A binder to this site on the ABM domain-containing protein from Actinomycetes has to cover a mostly helical surface with little hydrophobic area to offer. Glutamates, arginines and glutamines far outnumber the nonpolar side chains, and any polar group that the binder buries needs a partner to make up for the water it loses. All structures and rankings here are predictions from modelled interfaces, not measurements.

Target sequence: MTEPESGLFLVVTIKPRKDRLAEAEAQLQSMRRQTLTEPGCVFMHLVQPRDDPDNWVMLEMFRSQAAWDEHMQQPYNTEGNRILEDLLREPSDLRLMDER

Starting minibinder, 93 residues: GLTEEDLAGLRRAQDIGKRQLEANKAANEMTKAKLTKEAGSEEELAAVDKHIEEVKAIQAEAIQDVLDAFVKDLSPEKRAEAQRLFDEFMKSL

Structure prediction before any mutation:
Amino acid sequence: MTEPESGLFLVVTIKPRKDRLAEAEAQLQSMRRQTLTEPGCVFMHLVQPRDDPDNWVMLEMFRSQAAWDEHMQQPYNTEGNRILEDLLREPSDLRLMDER
Amino acid sequence: GLTEEDLAGLRRAQDIGKRQLEANKAANEMTKAKLTKEAGSEEELAAVDKHIEEVKAIQAEAIQDVLDAFVKDLSPEKRAEAQRLFDEFMKSL
């Protein structure tokens, strides 16, 4: 191994309904735990901004575009997002970023 | 006993658990097929089975979290009853 590959980073903004927070967190952690079993997933952290606590963020890194593409095909990810639709105020916002 | 509101929430947890179980089975079939195709020895095939079992354990914990989130504010007696009903439902699938 002579050079590490550049990662693909994501910031996902998640807007859970205030009356469904426990359900939303459980569903997001379920998806996170399963995604972490993917060899292409480096990390995922569900976090809450201190200055915007009603909106959560999932900080993610995948080893490559191909790893991300494989993640997007996983049935637990697809079904998890469908379950989330009823728990969020609006669809999540995905922001893909290249490592510099 | 569980109130009507408790039962409605339990039914939501059951629906989510069923949907997650089905998605997990599909994902595990995909992973097993891919890794089995790549395996070149009996040892590598056994490693595939071990990996799938480890993933199943994580998946089971994730499904339990669904119920836990729903019952967290219930009394111990109600949580035990909800747990029993949830387990019976999931076993029936």

The binder meets the target with two helices. Helix 1 lies across the target's Pro75, Tyr76, Glu79 and Ile83, while helix 2 follows the target from Ala22 to Thr37. Each round modifies the running best and is compared with it, and replacements are carried forward only when the variant ranks higher.

In round 1, R19E ranks far lower than the starting design. Arg19, on helix 1, rests against the target's Glu79 and forms a salt bridge with it, whereas the glutamate variant cannot be placed reliably on the target. Reversing the charge probably turns an attraction into a repulsion.

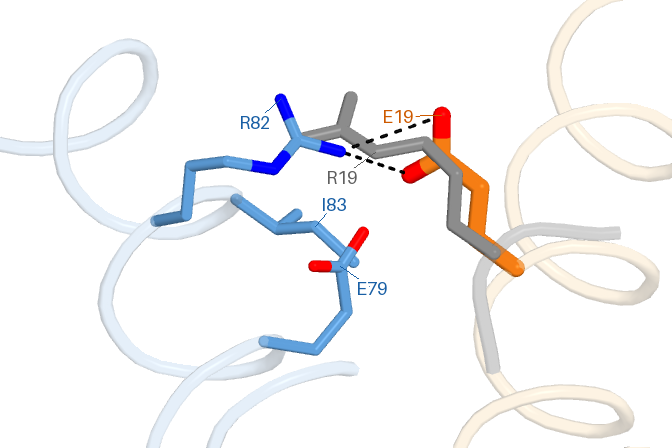
R19E beside the target's Glu79, Arg82 and Ile83, with the old side chain in gray, the new one in orange and target residues in blue. These views use one predicted model apiece and draw its polar contacts as dashes; only those that persist from model to model count as bonds in the text.

Round 2 tests D65G, which leaves the ranking about the same. Asp65, on helix 2, pairs with the target's Arg33, while glycine only grazes the target's Ala26. This salt bridge seems to add little, as often happens when water competes for surface charges.

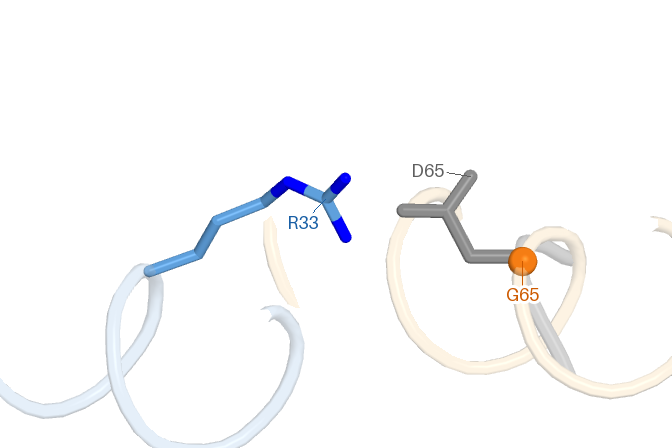
D65G and the target's Arg33.

With A23V, round 3 ranks far lower. Ala23, on helix 1, sits against the target's Pro75 and Glu79, and valine also reaches Tyr76. One turn away, however, the binder's Arg19 leaves Glu79 and pairs with the target's Asp86. The branched side chain may crowd a close fit and displace a more valuable interaction than it adds.

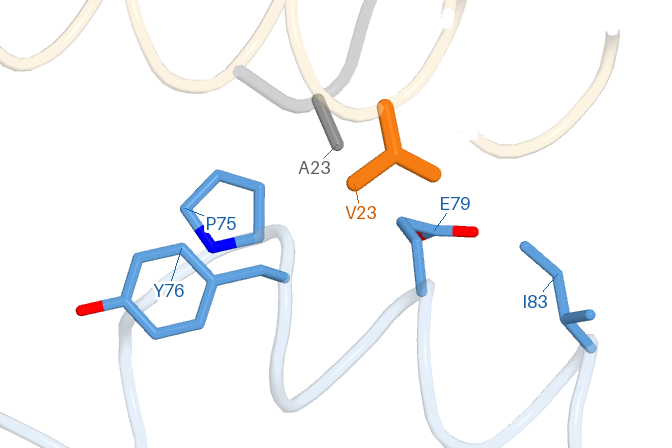
A23V among the target's Pro75, Tyr76, Glu79 and Ile83.

R19D, in round 4, ranks far lower. The arginine that paired with the target's Glu79 is gone, and no dependable bound arrangement emerges. Since aspartate and glutamate fare alike despite their different lengths, charge is the likely cause, perhaps compounded by the loss of arginine's packing.

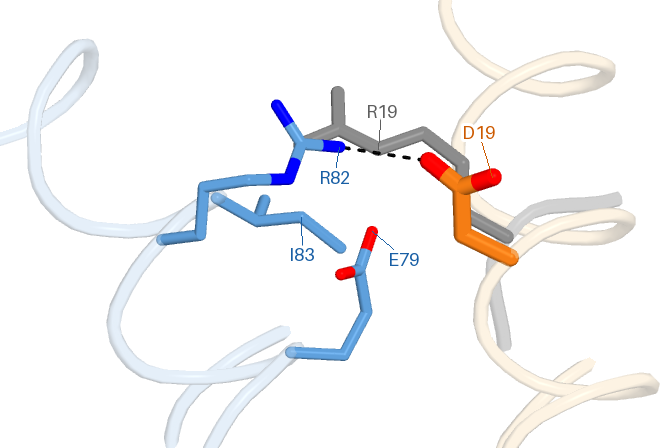
R19D with the target's Glu79, Arg82 and Ile83.

Round 5 introduces N24W+A27M, and the pair ranks far lower. On helix 1, Asn24 hydrogen-bonds to the target's Gln34, and Ala27 fits against the target's Pro75 and Tyr76. The variant has no trustworthy placement. Both new side chains are much larger and may hold the helix off the surface, but their effects cannot be separated.

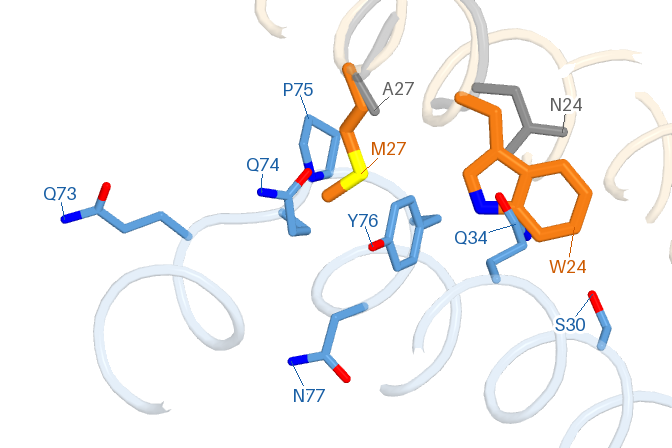
N24W+A27M laid onto the earlier design's pose, near target residues including Gln34, Pro75 and Tyr76.

The round 6 replacement, A27V, ranks far lower. Valine keeps alanine's contacts with the target's Pro75 and Tyr76 and adds Glu79, but the binder shifts. Its Ile16 moves from the target's Ile83 to Ala22, and its Arg19 stops packing against Glu79, pairs with the target's Glu23 and approaches the like-charged Arg20. Two extra methyl groups appear enough to unsettle helix 1.

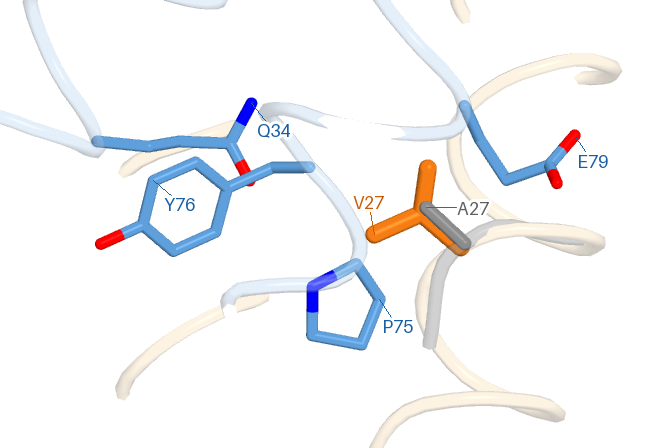
A27V with the old binder laid onto the new pose, showing the target's Gln34, Pro75, Tyr76 and Glu79.

In round 7, A27K+E61Q ranks far lower. Ala27 lies snugly against the target's Pro75 and Tyr76, whereas Glu61, on helix 2, only brushes the target's Arg33. The variant's position is too uncertain to assign contacts. A long, charged lysine in alanine's place is the more plausible cause, although the pair does not isolate it.

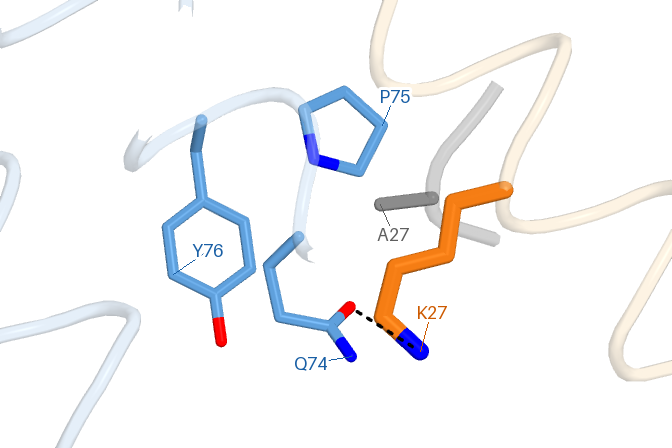
A27K beside the target's Gln74, Pro75 and Tyr76.

Round 8 tests A27S, which ranks far higher and becomes the running best. Serine gives up alanine's packing against the target's Pro75 but stays against Tyr76, and it hydrogen-bonds to Gln74 and to the Tyr76 backbone. Elsewhere, the binder's Phe70 settles against the target's Glu23. The hydroxyl probably satisfies polar groups that a methyl can only cover, while adding little bulk.

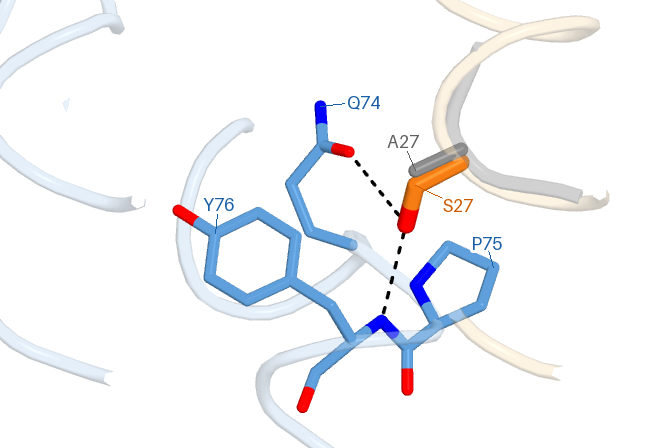
A27S beside the target's Gln74, Pro75 and Tyr76.

R19Y+A69W, in round 9, ranks far lower than the new running best. Arg19 had its salt bridge to the target's Glu79 and also lay against Ile83, while Ala69, on helix 2, met the target's Ala22. No reliable complex is predicted for the variant. Loss of the positive charge would fit the earlier results at position 19, but tryptophan's bulk could also contribute.

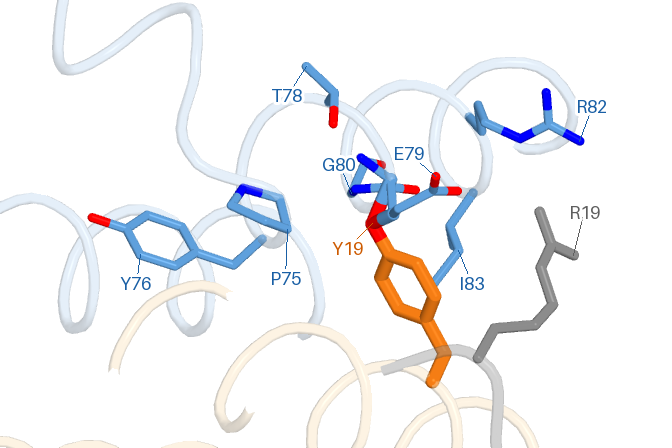
R19Y with target residues including Glu79, Arg82 and Ile83.

With A62G, round 10 ranks higher, and the replacement is kept alongside Ser27. Ala62, on helix 2, presses against the target's Ser30, while glycine makes only glancing contact with Ser30 and Arg33. Removing the methyl may let the helices sit together more comfortably, but no new interaction explains the gain.

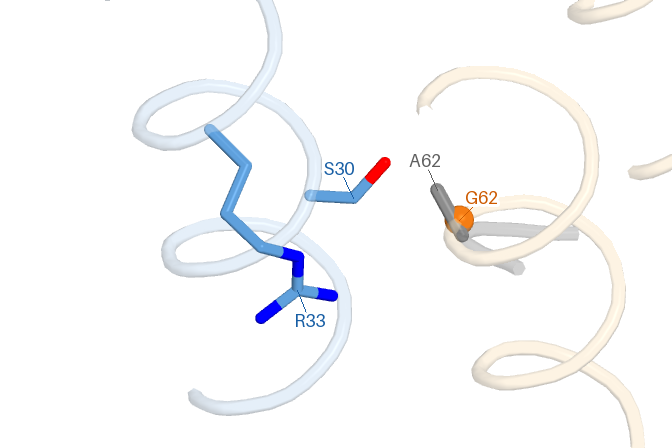
A62G opposite the target's Ser30 and Arg33.

M30Q makes no appreciable difference to the ranking in round 11. Met30, on helix 1, covers the target's Pro75, whereas glutamine just skims Gln73, Gln74 and Pro75. The methionine's nonpolar contact therefore appears dispensable.

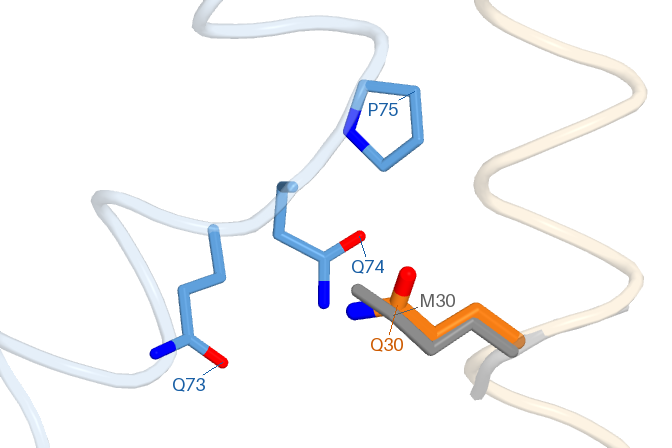
M30Q near the target's Gln73, Gln74 and Pro75.

In round 12, S27L ranks far lower. Leucine lacks the hydroxyl that bonded to the target's Gln74 and Tyr76 backbone, and the variant finds no well-defined position. As with valine, nonpolar bulk seems poorly suited to this close, partly polar spot.

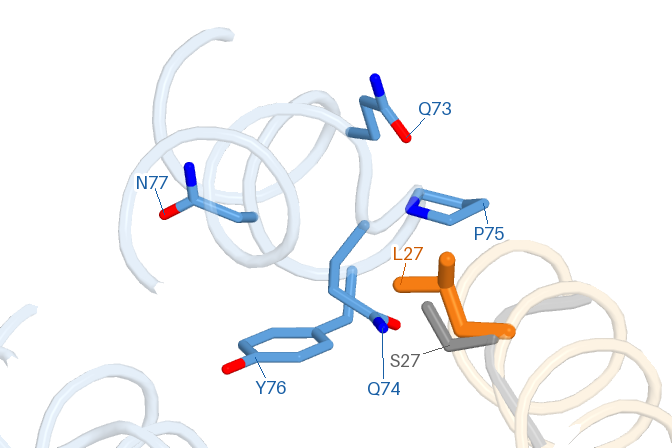
S27L laid onto the earlier design's pose, with target residues Gln73 through Asn77.

Round 13 combines Q20M+F70G and ranks higher, so both replacements are carried forward. In the preceding running best, Gln20 on helix 1 leans on the target's Ile83, and Phe70 on helix 2 on the target's Glu23. Methionine only brushes Gln27, Ser30 and Ile83 of the target, and glycine scarcely reaches Glu23. Taking an aromatic ring away from a carboxylate might help, but the lighter contacts give no clear explanation, and neither replacement can be credited alone.

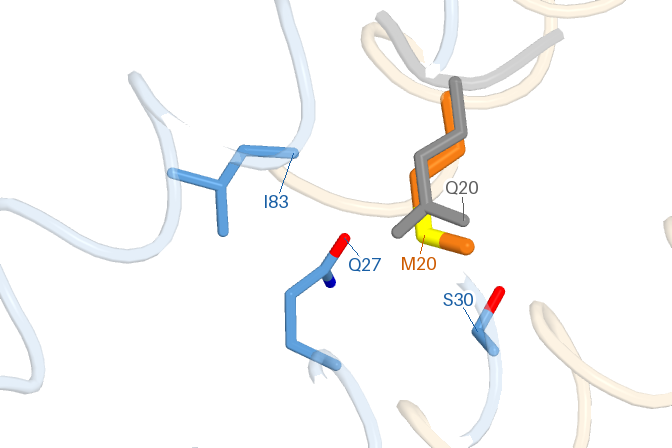
Q20M with the target's Gln27, Ser30 and Ile83.

S27T, in round 14, ranks about level with the running best. Threonine preserves the packing against the target's Tyr76 and the hydrogen bond to its backbone, but not the bond to Gln74, which suggests that the backbone bond matters more. Threonine is also close to valine in shape, so their contrasting outcomes point to the hydroxyl rather than size alone, although they are tested in different backgrounds.

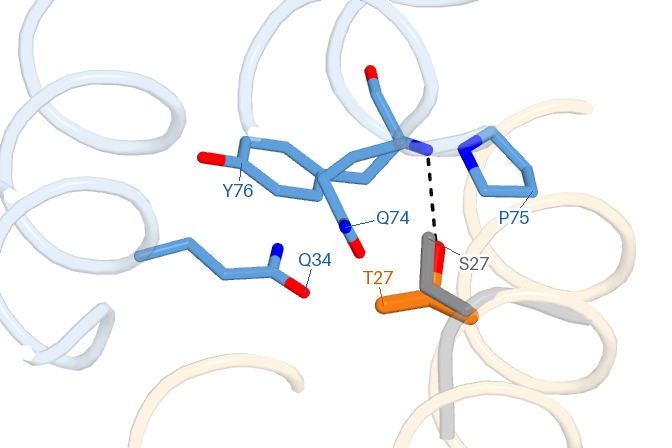
S27T among the target's Gln34, Gln74, Pro75 and Tyr76.

The ranking is essentially unchanged by K34R in round 15. Lys34, on helix 1, both lies against the target's Glu70 and forms a salt bridge with it, and arginine retains just the bridge. Either positive side chain seems adequate.

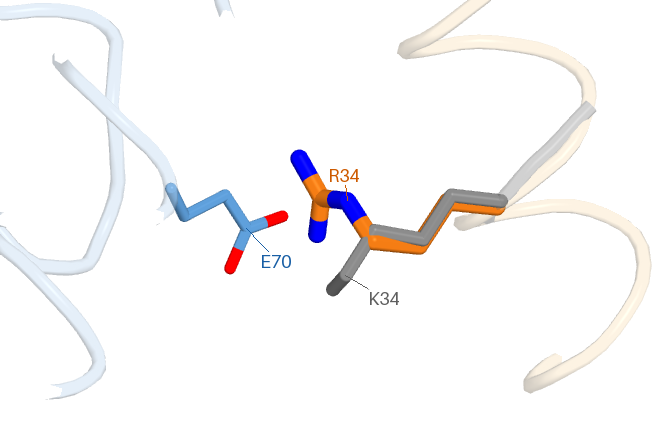
K34R and the target's Glu70.

Round 16 brings K72R, which ranks about the same. In this binder loop, lysine and arginine both rest on the target's Ala22. That contact presumably uses the aliphatic stem that the two side chains share.

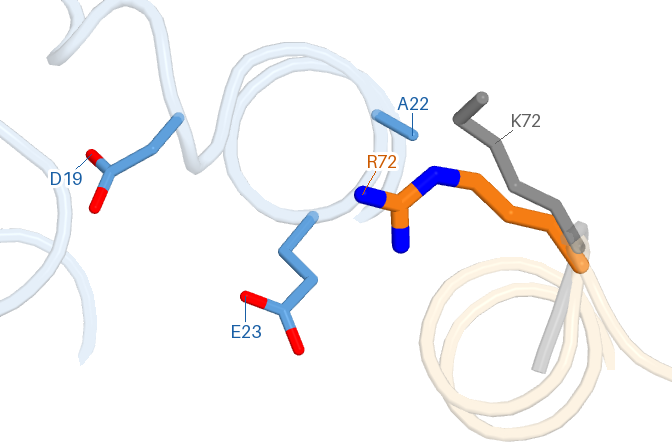
K72R near the target's Asp19, Ala22 and Glu23.

In round 17, M20N+E61D ranks on a par with the running best. Asparagine replaces methionine's faint contacts with a hydrogen bond to the target's Gln27. Glu61 by now lies along the target's Arg33 in a salt bridge, and the shorter aspartate holds no lasting contact. A gain and a loss may cancel, or both may be unimportant.

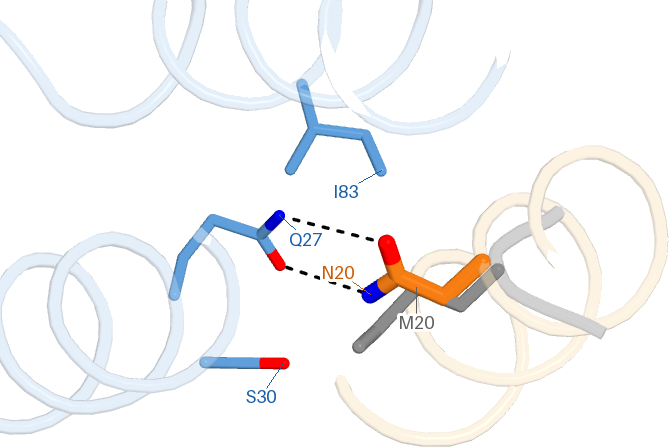
M20N with the target's Gln27, Ser30 and Ile83.

With M30R, round 18 shows no real change in rank. Arginine trades methionine's contact with the target's Pro75 for a salt bridge to Glu70, plus packing and a hydrogen bond with Gln73. The binder's Lys34 loses its own bridge to Glu70, so the new interactions may largely substitute for old ones.

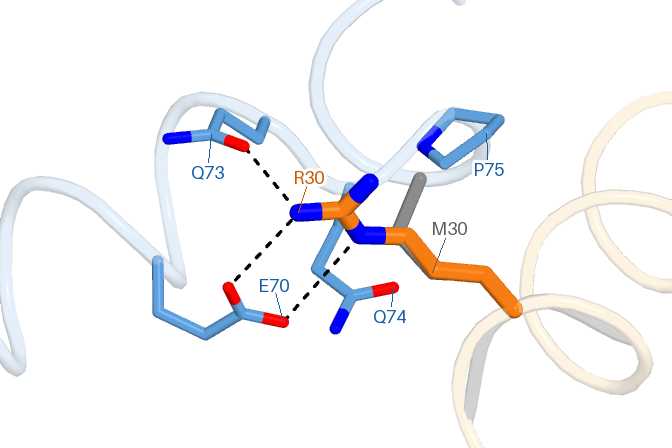
M30R beside the target's Glu70, Gln73, Gln74 and Pro75.

Round 19 tests M30H, and the ranking again holds steady. Histidine leaves the target's Pro75 to hydrogen-bond with Glu70, and the bridge from the binder's Lys34 is again lost. Binder positions 30 and 34, a helical turn apart, appear to compete for the same carboxylate.

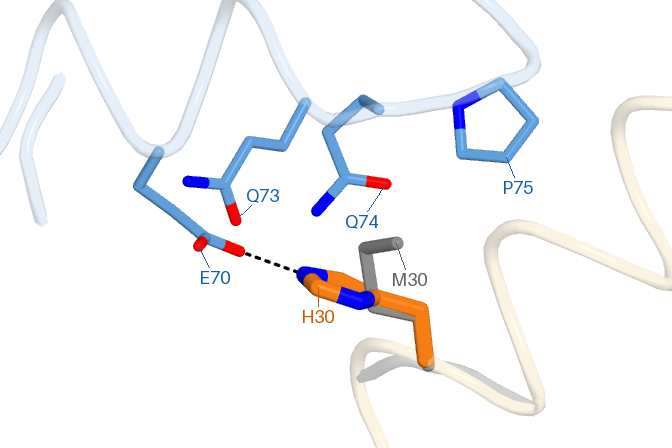
M30H beside the target's Glu70, Gln73, Gln74 and Pro75.

The best design overall is that of round 13, which carries Q20M+A27S+A62G+F70G. It ranks far higher than the start, and its interface is predicted with confidence.

Final sequence: GLTEEDLAGLRRAQDIGKRMLEANKASNEMTKAKLTKEAGSEEELAAVDKHIEEVKAIQAEGIQDVLDAGVKDLSPEKRAEAQRLFDEFMKSL

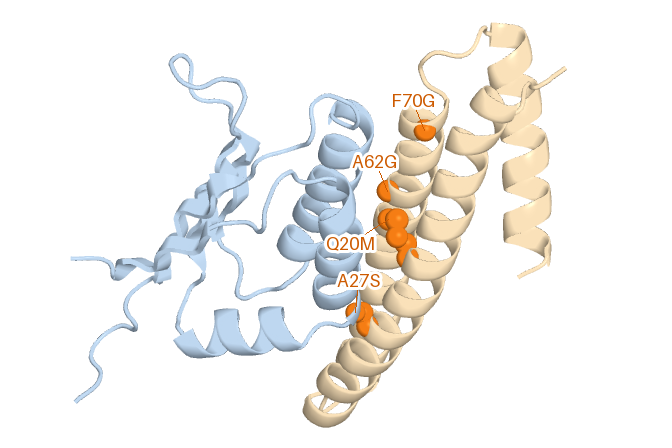
The final complex, with the target in pale blue, the binder in pale orange and the side chains that differ from the start as orange spheres.

The predictions favor a binder that holds helix 1 close to the target's surface from Gln74 to Ile83. Binder position 27 does best with a small hydroxyl side chain, serine or threonine, that can bond to the target's Tyr76 backbone. Position 19 favors arginine, paired with the target's Glu79, and position 23 favors alanine over valine. In the final model, the binder's Ile16, Val55 and Ile58 add packing, and its Asn24 and Gln59 hydrogen-bond to the target's Gln34, although none of these is varied alone.

Along helix 2 the predictions lean toward less bulk, with glycine at position 62 and, together with Met20, at position 70. Binder positions 30 and 65 are tolerant, and 34 and 72 accept either lysine or arginine. The changes to avoid for predicted binding are an acidic residue at 19, a branched one at 23, and a larger nonpolar one at 27.